# Editing a nanobody against a MerR family regulator

The starting design is a 126-residue nanobody that lies across a largely helical surface of a MerR family transcriptional regulator from Polaribacter. The target sequence may represent just one domain. Every structure here is a model, and every verdict on binding is a prediction drawn from it.

Target: MEYNIIASPLANSTYLQNIDYLEMHWSEKEVINFITKVSDIIIILKLSPETFKKWEKDKTIHKVEVLKQITLYYQIATKDVELLLFFNNLQDPNKLNEFLQ

Starting binder: QVQLVESGGGLVQAGGSLRLSCAASGNILLAKSMGWYRQTPGSQRELVATINRLPGSNAGNTNYVDSVKGRFTISGDNAKNTVYLQMSSLKPEDTAVYYCNLELLPLRRSDEYGYWGQGTQVTVSS

Backbone model:
């Protein structure tokens, strides 16, 4: 059984924002590393979305570190995995609650 | 190297439907978006629809030019590296050459911004 991956508008925009961040403040190598790891994670989520740990503040949400500076938050539904947000961990952590509430 | 191959164009009566397909060959890991543009003689290409791509998924934000909203739908099939444009309620003003585009992420090593297909003619008669 393979889950369908759905991305929220916020997940799509934060994906691109983090790419811009990585190119500006890190390197092209980090951009490629990020994209590659996102692809690898999505492959896992299609088959085994329960693999990654649950978020403490809302156990219906899972999280996975893509890079040390960027964490992906997602939810599992019946046949879908919804990507919610690619959070830059260097931001104010209170922003995370605002995005996911 | 990415190649884009369009199909599905043709002649159709006003009010009819067509489905365009664009198959990408090669590695599209670095694709930012795929989409459709159209062009009439003497005009610049105009955006019709785009879908932002996340690697390994069909998911993405869609964007449409106002004149096609509610009539055209862009979608993707990640397993085939293909995007589709479902066109419904076609009007004579939709007559154009439709081009598939793949936009690349703007990385420092490249002046390459993306790839274009050869175009497919859509003709809507009254």

Numbering is sequential along each chain, without an antibody numbering scheme. In the binder's CDR1, L29 touches target I35 and K32 touches target L16. In CDR2, L54 and P55 rest on target Y15, with P55 also covering I35, V38 and S39, while S57 meets target I5 and I42. CDR3 reaches target I19, E23 and E28.

Each step edits the baseline, meaning the best binder so far, and is compared with it.

## Step 1: L29D + P55L + R109L

Problem: What does editing all three loops do?

Solution: Predicted binding is much weaker, and the baseline stays. No reliable pose emerges, so the new contacts are unknown. Aspartate brings charge where binder L29 touched the hydrophobic target I35, leucine replaces the compact ring lying against target Y15, and R109L removes a positive charge beside target E28. Any of these could contribute.

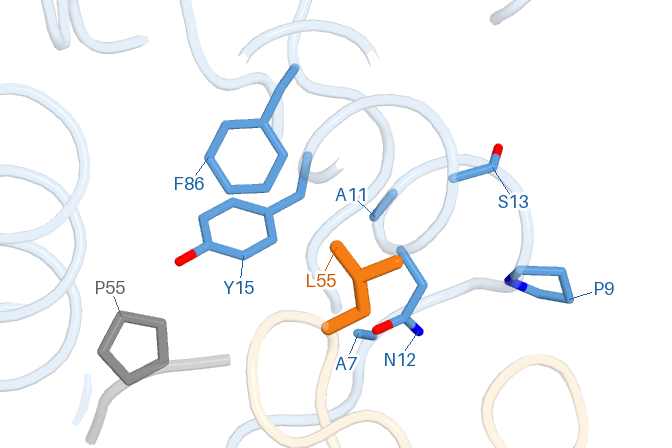
P55L overlaid on the baseline pose near target N12 and Y15, with the old side chain gray, the new one orange and target residues blue. Here and below, any dashes link polar atoms that lie close in one sampled model; the discussion ignores those that don't recur across predictions.

## Step 2: L54W + A59K + P106H

Problem: How do two larger CDR2 residues and a CDR3 histidine fare?

Solution: They weaken predicted binding and are dropped. Binder W54 spreads beyond target Y15 to A7, A11, L83 and F86, and hydrogen-bonds to N12. However, K59 loses alanine's packing on target I6, and H106, like the proline, only grazes target E23. Wider contact at one position does not guarantee an overall gain.

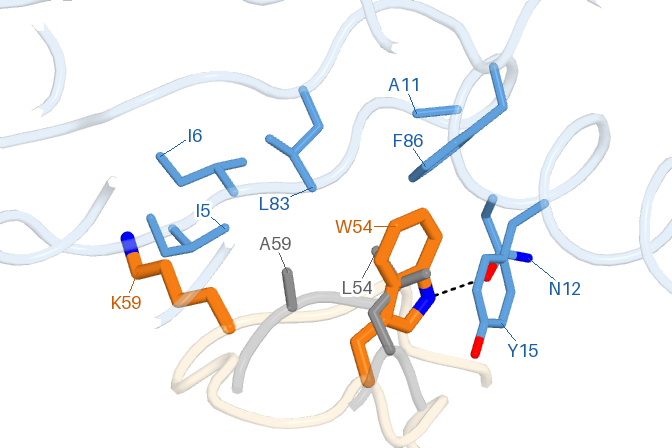
L54W and A59K with target I5, I6, N12, Y15 and F86.

## Step 3: N52S + S57T + R108Y

Problem: What follows from two modest polar edits and a new aromatic ring?

Solution: Much weaker binding is predicted, so none is kept. Binder N52 only brushed target N12, S57 lay on target I5 and I42, and the R108 backbone hydrogen-bonded to target E23. Losing arginine beside an acidic patch may hurt, but the variant has no dependable pose to confirm it.

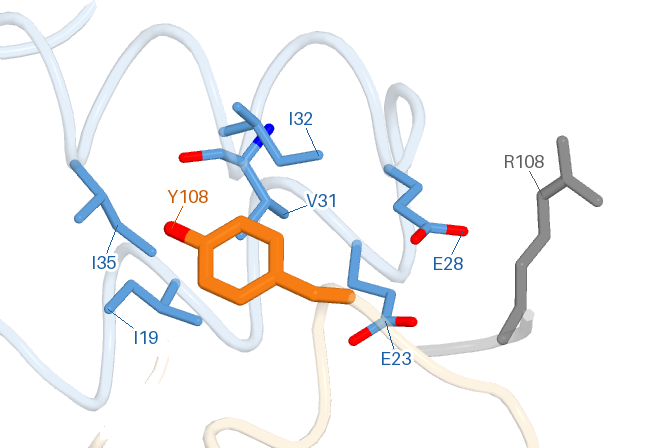
R108Y overlaid on the baseline pose near target E23 and E28.

## Step 4: P55A

Problem: What happens when this CDR2 proline alone becomes alanine?

Solution: Predicted binding becomes much weaker, and proline stays. Its ring sat against target Y15, I35, V38 and S39. Alanine offers less surface and frees the backbone, which may unsettle this version of the loop; the model cannot place the variant with confidence.

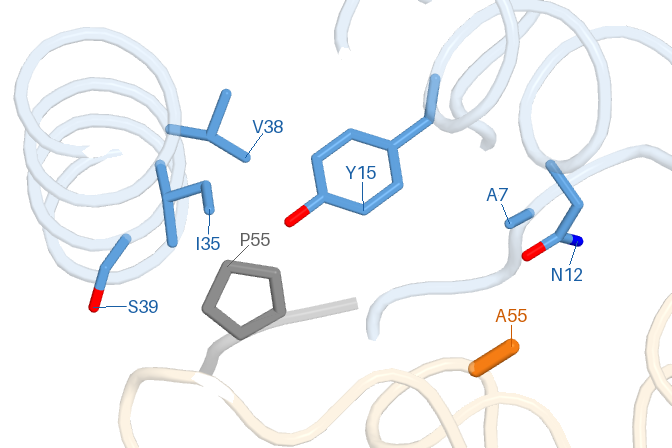
P55A overlaid on the baseline pose among target Y15, I35, V38 and S39.

## Step 5: A31I

Problem: What does a larger hydrophobic side chain do in CDR1?

Solution: The edit gives weaker predicted binding and is set aside. Binder A31 had no lasting contact with the target, and the variant's pose is uncertain, so contacts do not explain the loss.

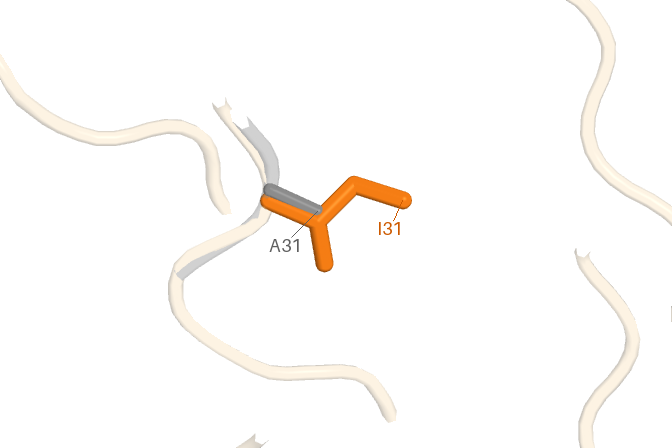
A31I, with no target residue close enough to draw.

## Step 6: P55A + N58Y + L105I

Problem: How does P55A behave alongside two other edits?

Solution: Predicted binding is much stronger, and this becomes the baseline. Binder A55 still touches target V38 and S39, and its backbone now hydrogen-bonds to target Y15. Y58 only skims target I5, while I105 keeps leucine's contact with target I19. Elsewhere, binder L54 gains target L83 and binder N61 stops packing on target N12.

Since P55A alone was unfavorable, its effect evidently depends on one or both partner edits, perhaps through a change in how the loop sits.

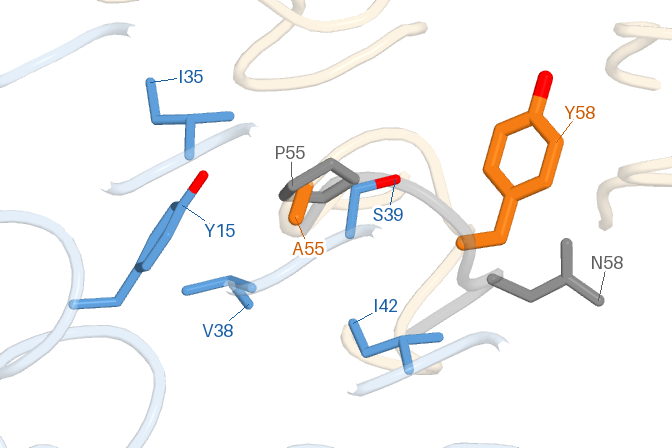
P55A and N58Y with target Y15, V38, S39 and I42.

## Step 7: Y58G + L107I + R108P

Problem: What comes of adding glycine to CDR2, and isoleucine and proline to CDR3?

Solution: The result is much weaker predicted binding, and the baseline holds. Binder Y58 had little target contact, but L107 lay against target E23 and E28, and R108 against E23 and M24. Proline has no backbone NH, so it could disrupt the hydrogen bond from position 108 to target E23. With no trustworthy pose, that remains an inference.

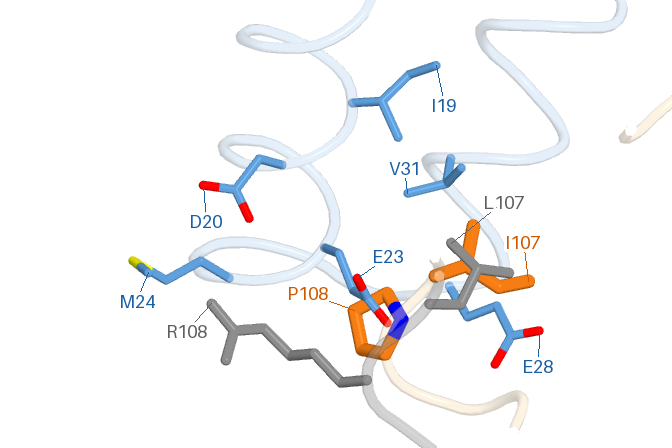
L107I and R108P overlaid on the baseline pose near target E23, M24 and E28.

## Step 8: L107N

Problem: How does a polar residue of similar size compare with this CDR3 leucine?

Solution: Asparagine makes predicted binding much weaker and is rejected. Binder L107 rested on target E23 and E28. Glutamates have nonpolar carbons behind their charged tips, which leucine may cover better than asparagine does, although no convincing pose is available for the variant.

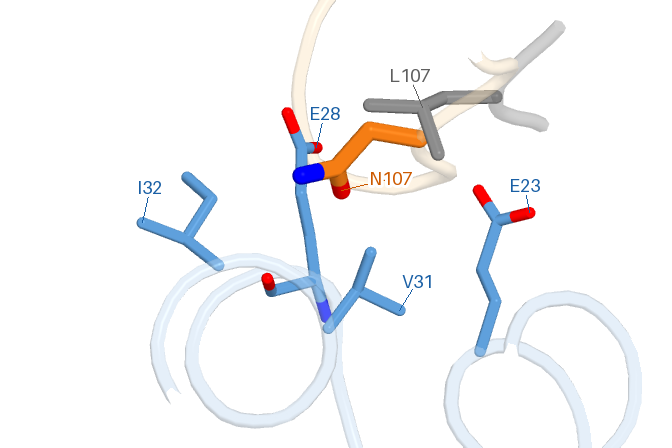
L107N overlaid on the baseline pose near target E23, E28 and V31.

## Step 9: L29M + S57V + A59I

Problem: What do three hydrophobic replacements in CDR1 and CDR2 do?

Solution: They strengthen predicted binding and all enter the baseline. Binder M29 retains the contact with target I35. V57 sits against target I42, which serine only brushed, and I59 packs on target I5. The backbone hydrogen bond from position 59 to target A7 gives way to one between binder G60 and target I5.

Binder A55 also gains target I35 and N61 gains target I6, while L107 loses target E28. A better match to the target's isoleucines plausibly explains the gain, though no edit is isolated.

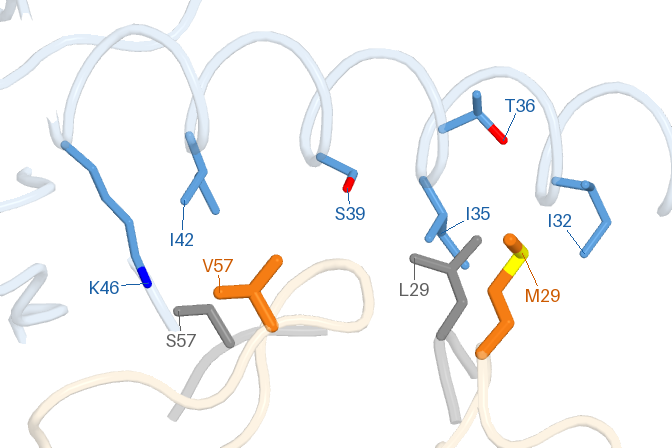
L29M and S57V with target I35, I42 and K46.

## Step 10: L54T + L107Y + R108P

Problem: How does a smaller residue at 54 combine with two rings in CDR3?

Solution: Binding is predicted to be much weaker, and the edits are discarded. In the baseline, binder L54 touches target Y15, I42, L83 and F86, L107 meets target E23, and R108 forms a salt bridge with target D20. Threonine offers less hydrophobic surface and proline cannot form that bridge, but the pose is too uncertain to assign a cause.

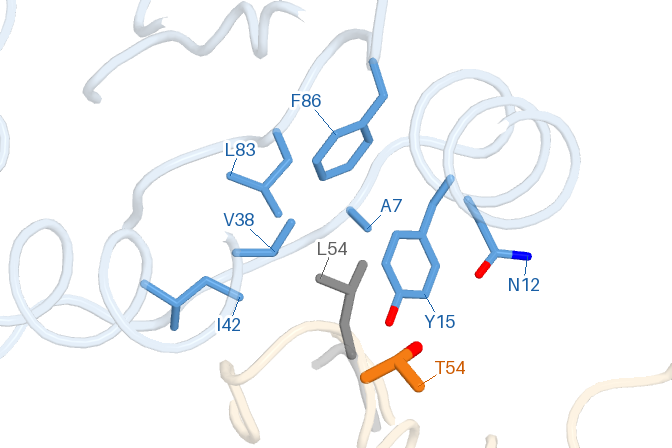
L54T overlaid on the baseline pose among target Y15, I42, L83 and F86.

## Step 11: A55P + V57S + I59A

Problem: What if three CDR2 positions return to their starting residues?

Solution: Predicted binding weakens, so the baseline remains. Binder P55 packs on target Y15 but lacks alanine's backbone hydrogen bonds to Y15 and S39. S57 meets target I5 in place of I42, and A59 makes only faint contact. Binder L54 loses target L83 and F86, and G60 loses its bond to target I5. Regained hydrogen bonds to target K46 and N12 apparently do not compensate.

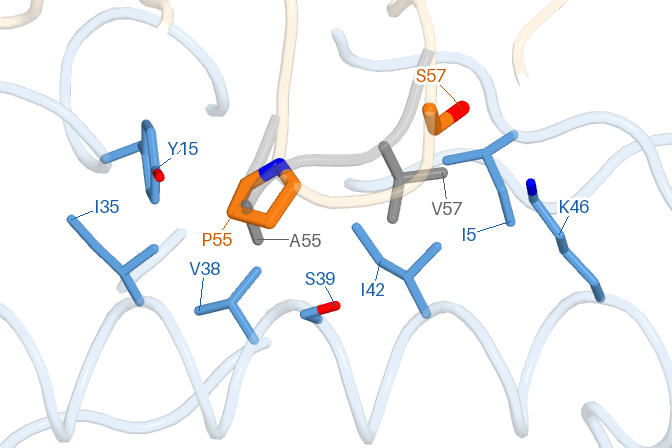
A55P and V57S with target I5, Y15, S39 and I42.

## Step 12: L54S + A55L + L107P

Problem: What happens when position 54 shrinks, 55 grows and 107 becomes proline?

Solution: The prediction is much weaker binding, with no edit retained and no credible pose. Serine probably cannot cover the hydrophobic patch around target Y15 and F86. Leucine may crowd the space binder A55 occupies beside target V38 and S39, and proline may bend CDR3 where it meets target E23.

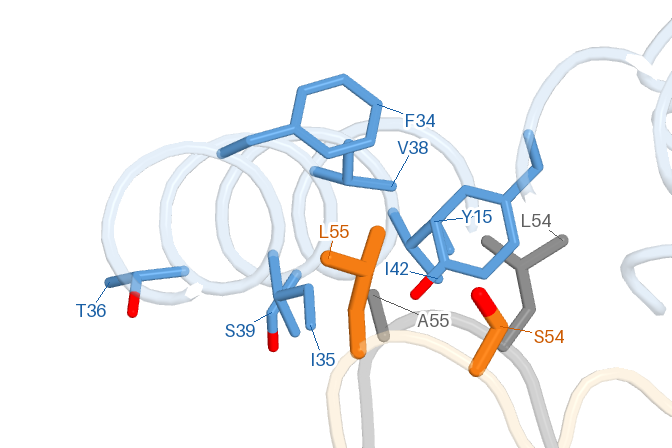
A55L and L54S overlaid on the baseline pose near target Y15, V38 and S39.

## Step 13: M29L + L54D + R109I

Problem: How does restoring L29 fare with aspartate at 54 and isoleucine at 109?

Solution: Predicted binding turns much weaker, and the baseline stands. Leucine at 29 contacted target I35 in earlier designs, so suspicion falls on the other edits. Binder D54 would put charge on the hydrophobic patch around target Y15, while I109 replaces an arginine whose backbone bonds to target E23. No reliable pose shows which matters.

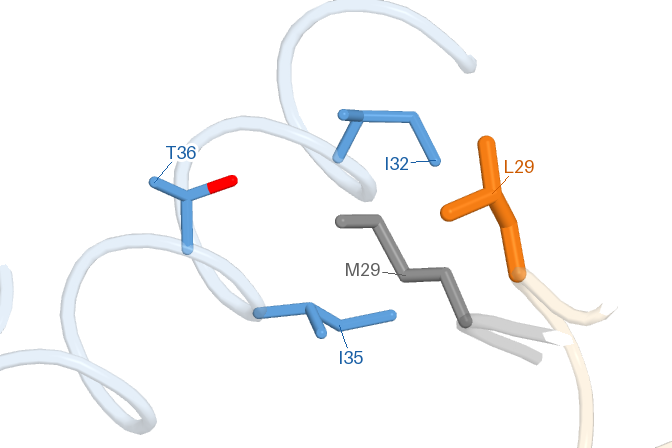
M29L overlaid on the baseline pose beside target I32, I35 and T36.

## Step 14: A55P + V57A + L107R

Problem: What does a CDR3 arginine do alongside proline and alanine in CDR2?

Solution: This set weakens predicted binding and is not carried forward. Binder R107 forms salt bridges with target E23 and E28. Meanwhile, P55 again lacks the backbone bonds to target Y15 and S39, A57 hardly reaches target I42, and L54 loses target L83 and F86. The CDR2 losses may outweigh the new charge pairing.

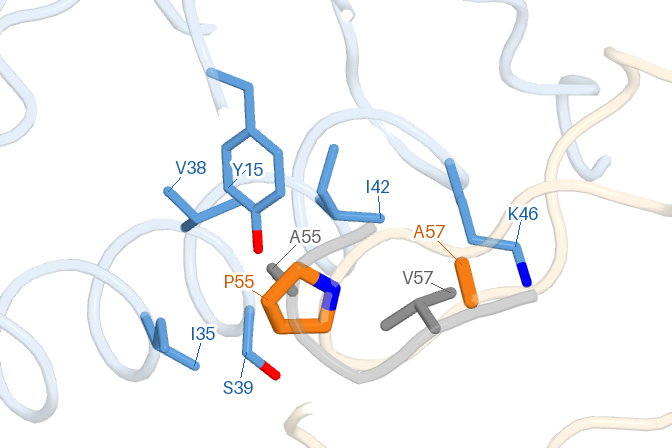
A55P and V57A with target Y15, S39, I42 and K46.

## Step 15: L30G + L54T + L107Q

Problem: What follows from replacing a leucine in each loop?

Solution: Much weaker predicted binding follows, leaving the baseline in place. Binder L30 touched target I32, L54 the patch around target Y15, and L107 target E23. Every replacement is less hydrophobic, which may cost packing, but the model finds no settled pose.

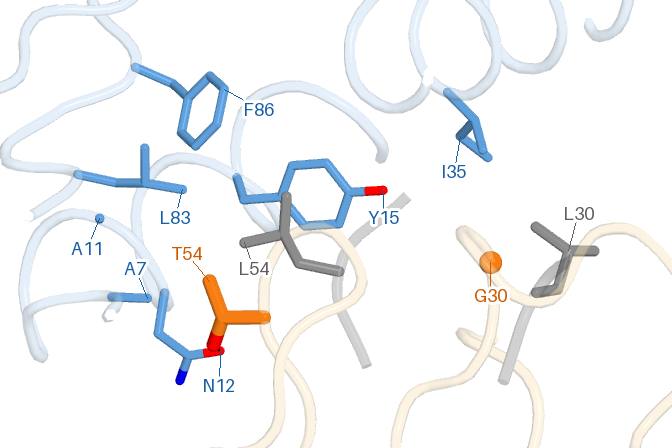
L54T and L30G overlaid on the baseline pose with target Y15, I35 and F86.

## Step 16: L30T + L54M + R109W

Problem: How do threonine, methionine and tryptophan fare at these positions?

Solution: Predicted binding is about the same, and the baseline is kept. Binder T30 loses target I32 and only grazes I35. M54 preserves leucine's contacts and adds target V38, consistent with a preference for flexible hydrophobic side chains here. W109 trades a backbone hydrogen bond for packing on target E23, E28 and V31. Gains and losses may cancel.

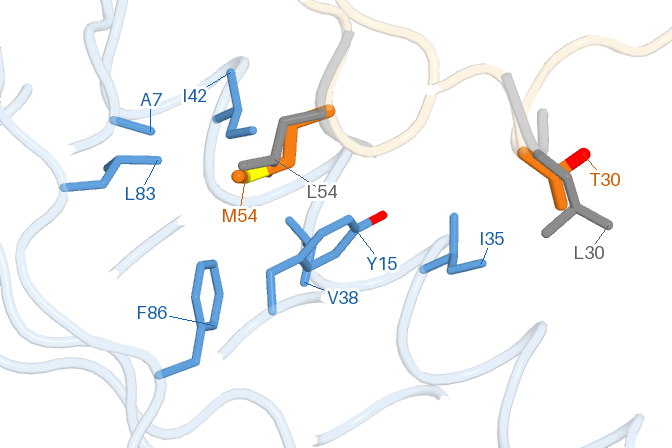
L54M and L30T with target Y15, I35, V38, I42 and F86.

## Step 17: R53L

Problem: What happens when this CDR2 arginine becomes leucine?

Solution: Predicted binding is stronger, and the edit joins the baseline. Neither residue makes lasting contact with the target. Neighboring binder L54, however, gains target V38 and leaves L83 and F86. The benefit may be indirect, through loop shape or charge; the contacts alone do not explain it.

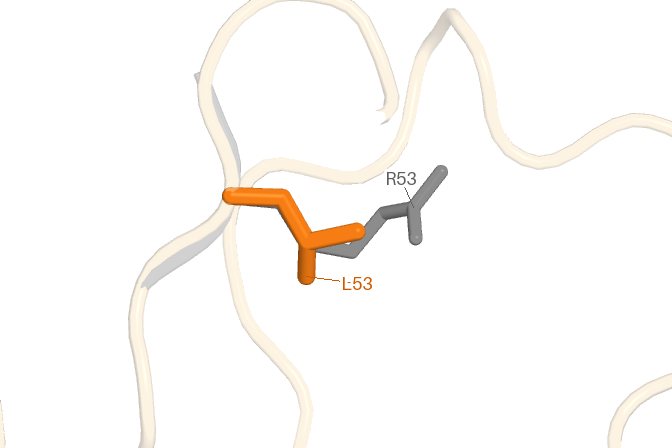
R53L, with no target residue near enough to draw.

## The resulting design

The best design carries L29M + R53L + P55A + S57V + N58Y + A59I + L105I. Its interface is modelled with confidence, and its predicted binding is much stronger than the starting design's.

Final binder: QVQLVESGGGLVQAGGSLRLSCAASGNIMLAKSMGWYRQTPGSQRELVATINLLAGVYIGNTNYVDSVKGRFTISGDNAKNTVYLQMSSLKPEDTAVYYCNLELIPLRRSDEYGYWGQGTQVTVSS

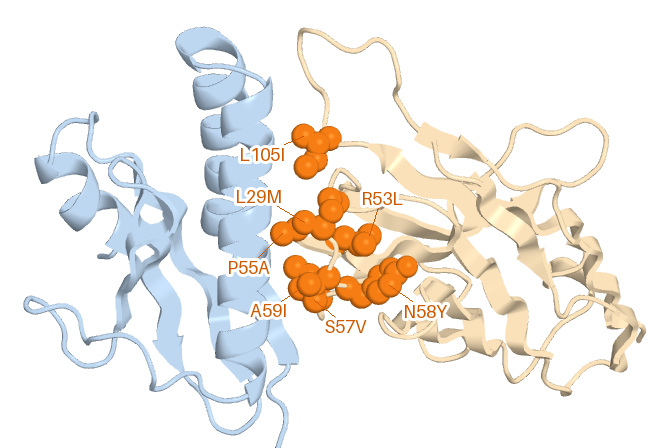
The whole final complex, with the target pale blue, the binder pale orange and side chains changed from the start as orange spheres.

## What this target wants from a binder

The predictions favor a hydrophobic CDR2. Binder position 54 suits leucine, or possibly methionine, against target Y15, V38 and I42, with leucine beside it at 53. Alanine at 55 fits by target I35 and S39 and makes backbone hydrogen bonds, but is favored only in designs that also carry Y58 and I105. Branched side chains at 57 and 59 cover target I42 and I5, while binder G60 and N61 hydrogen-bond to the adjoining strand.

Around this core, the models favor methionine or leucine at binder 29 against target I35, isoleucine at 105 against target L16 and I19, leucine at 107 against target E23, and arginine at 108 to pair with target D20.

The predictions argue against isoleucine at 31 and asparagine at 107, each tested alone. Small polar or acidic residues at 54, leucine at 55 and proline at 107 or 108 also look best avoided, though that evidence comes only from combined edits.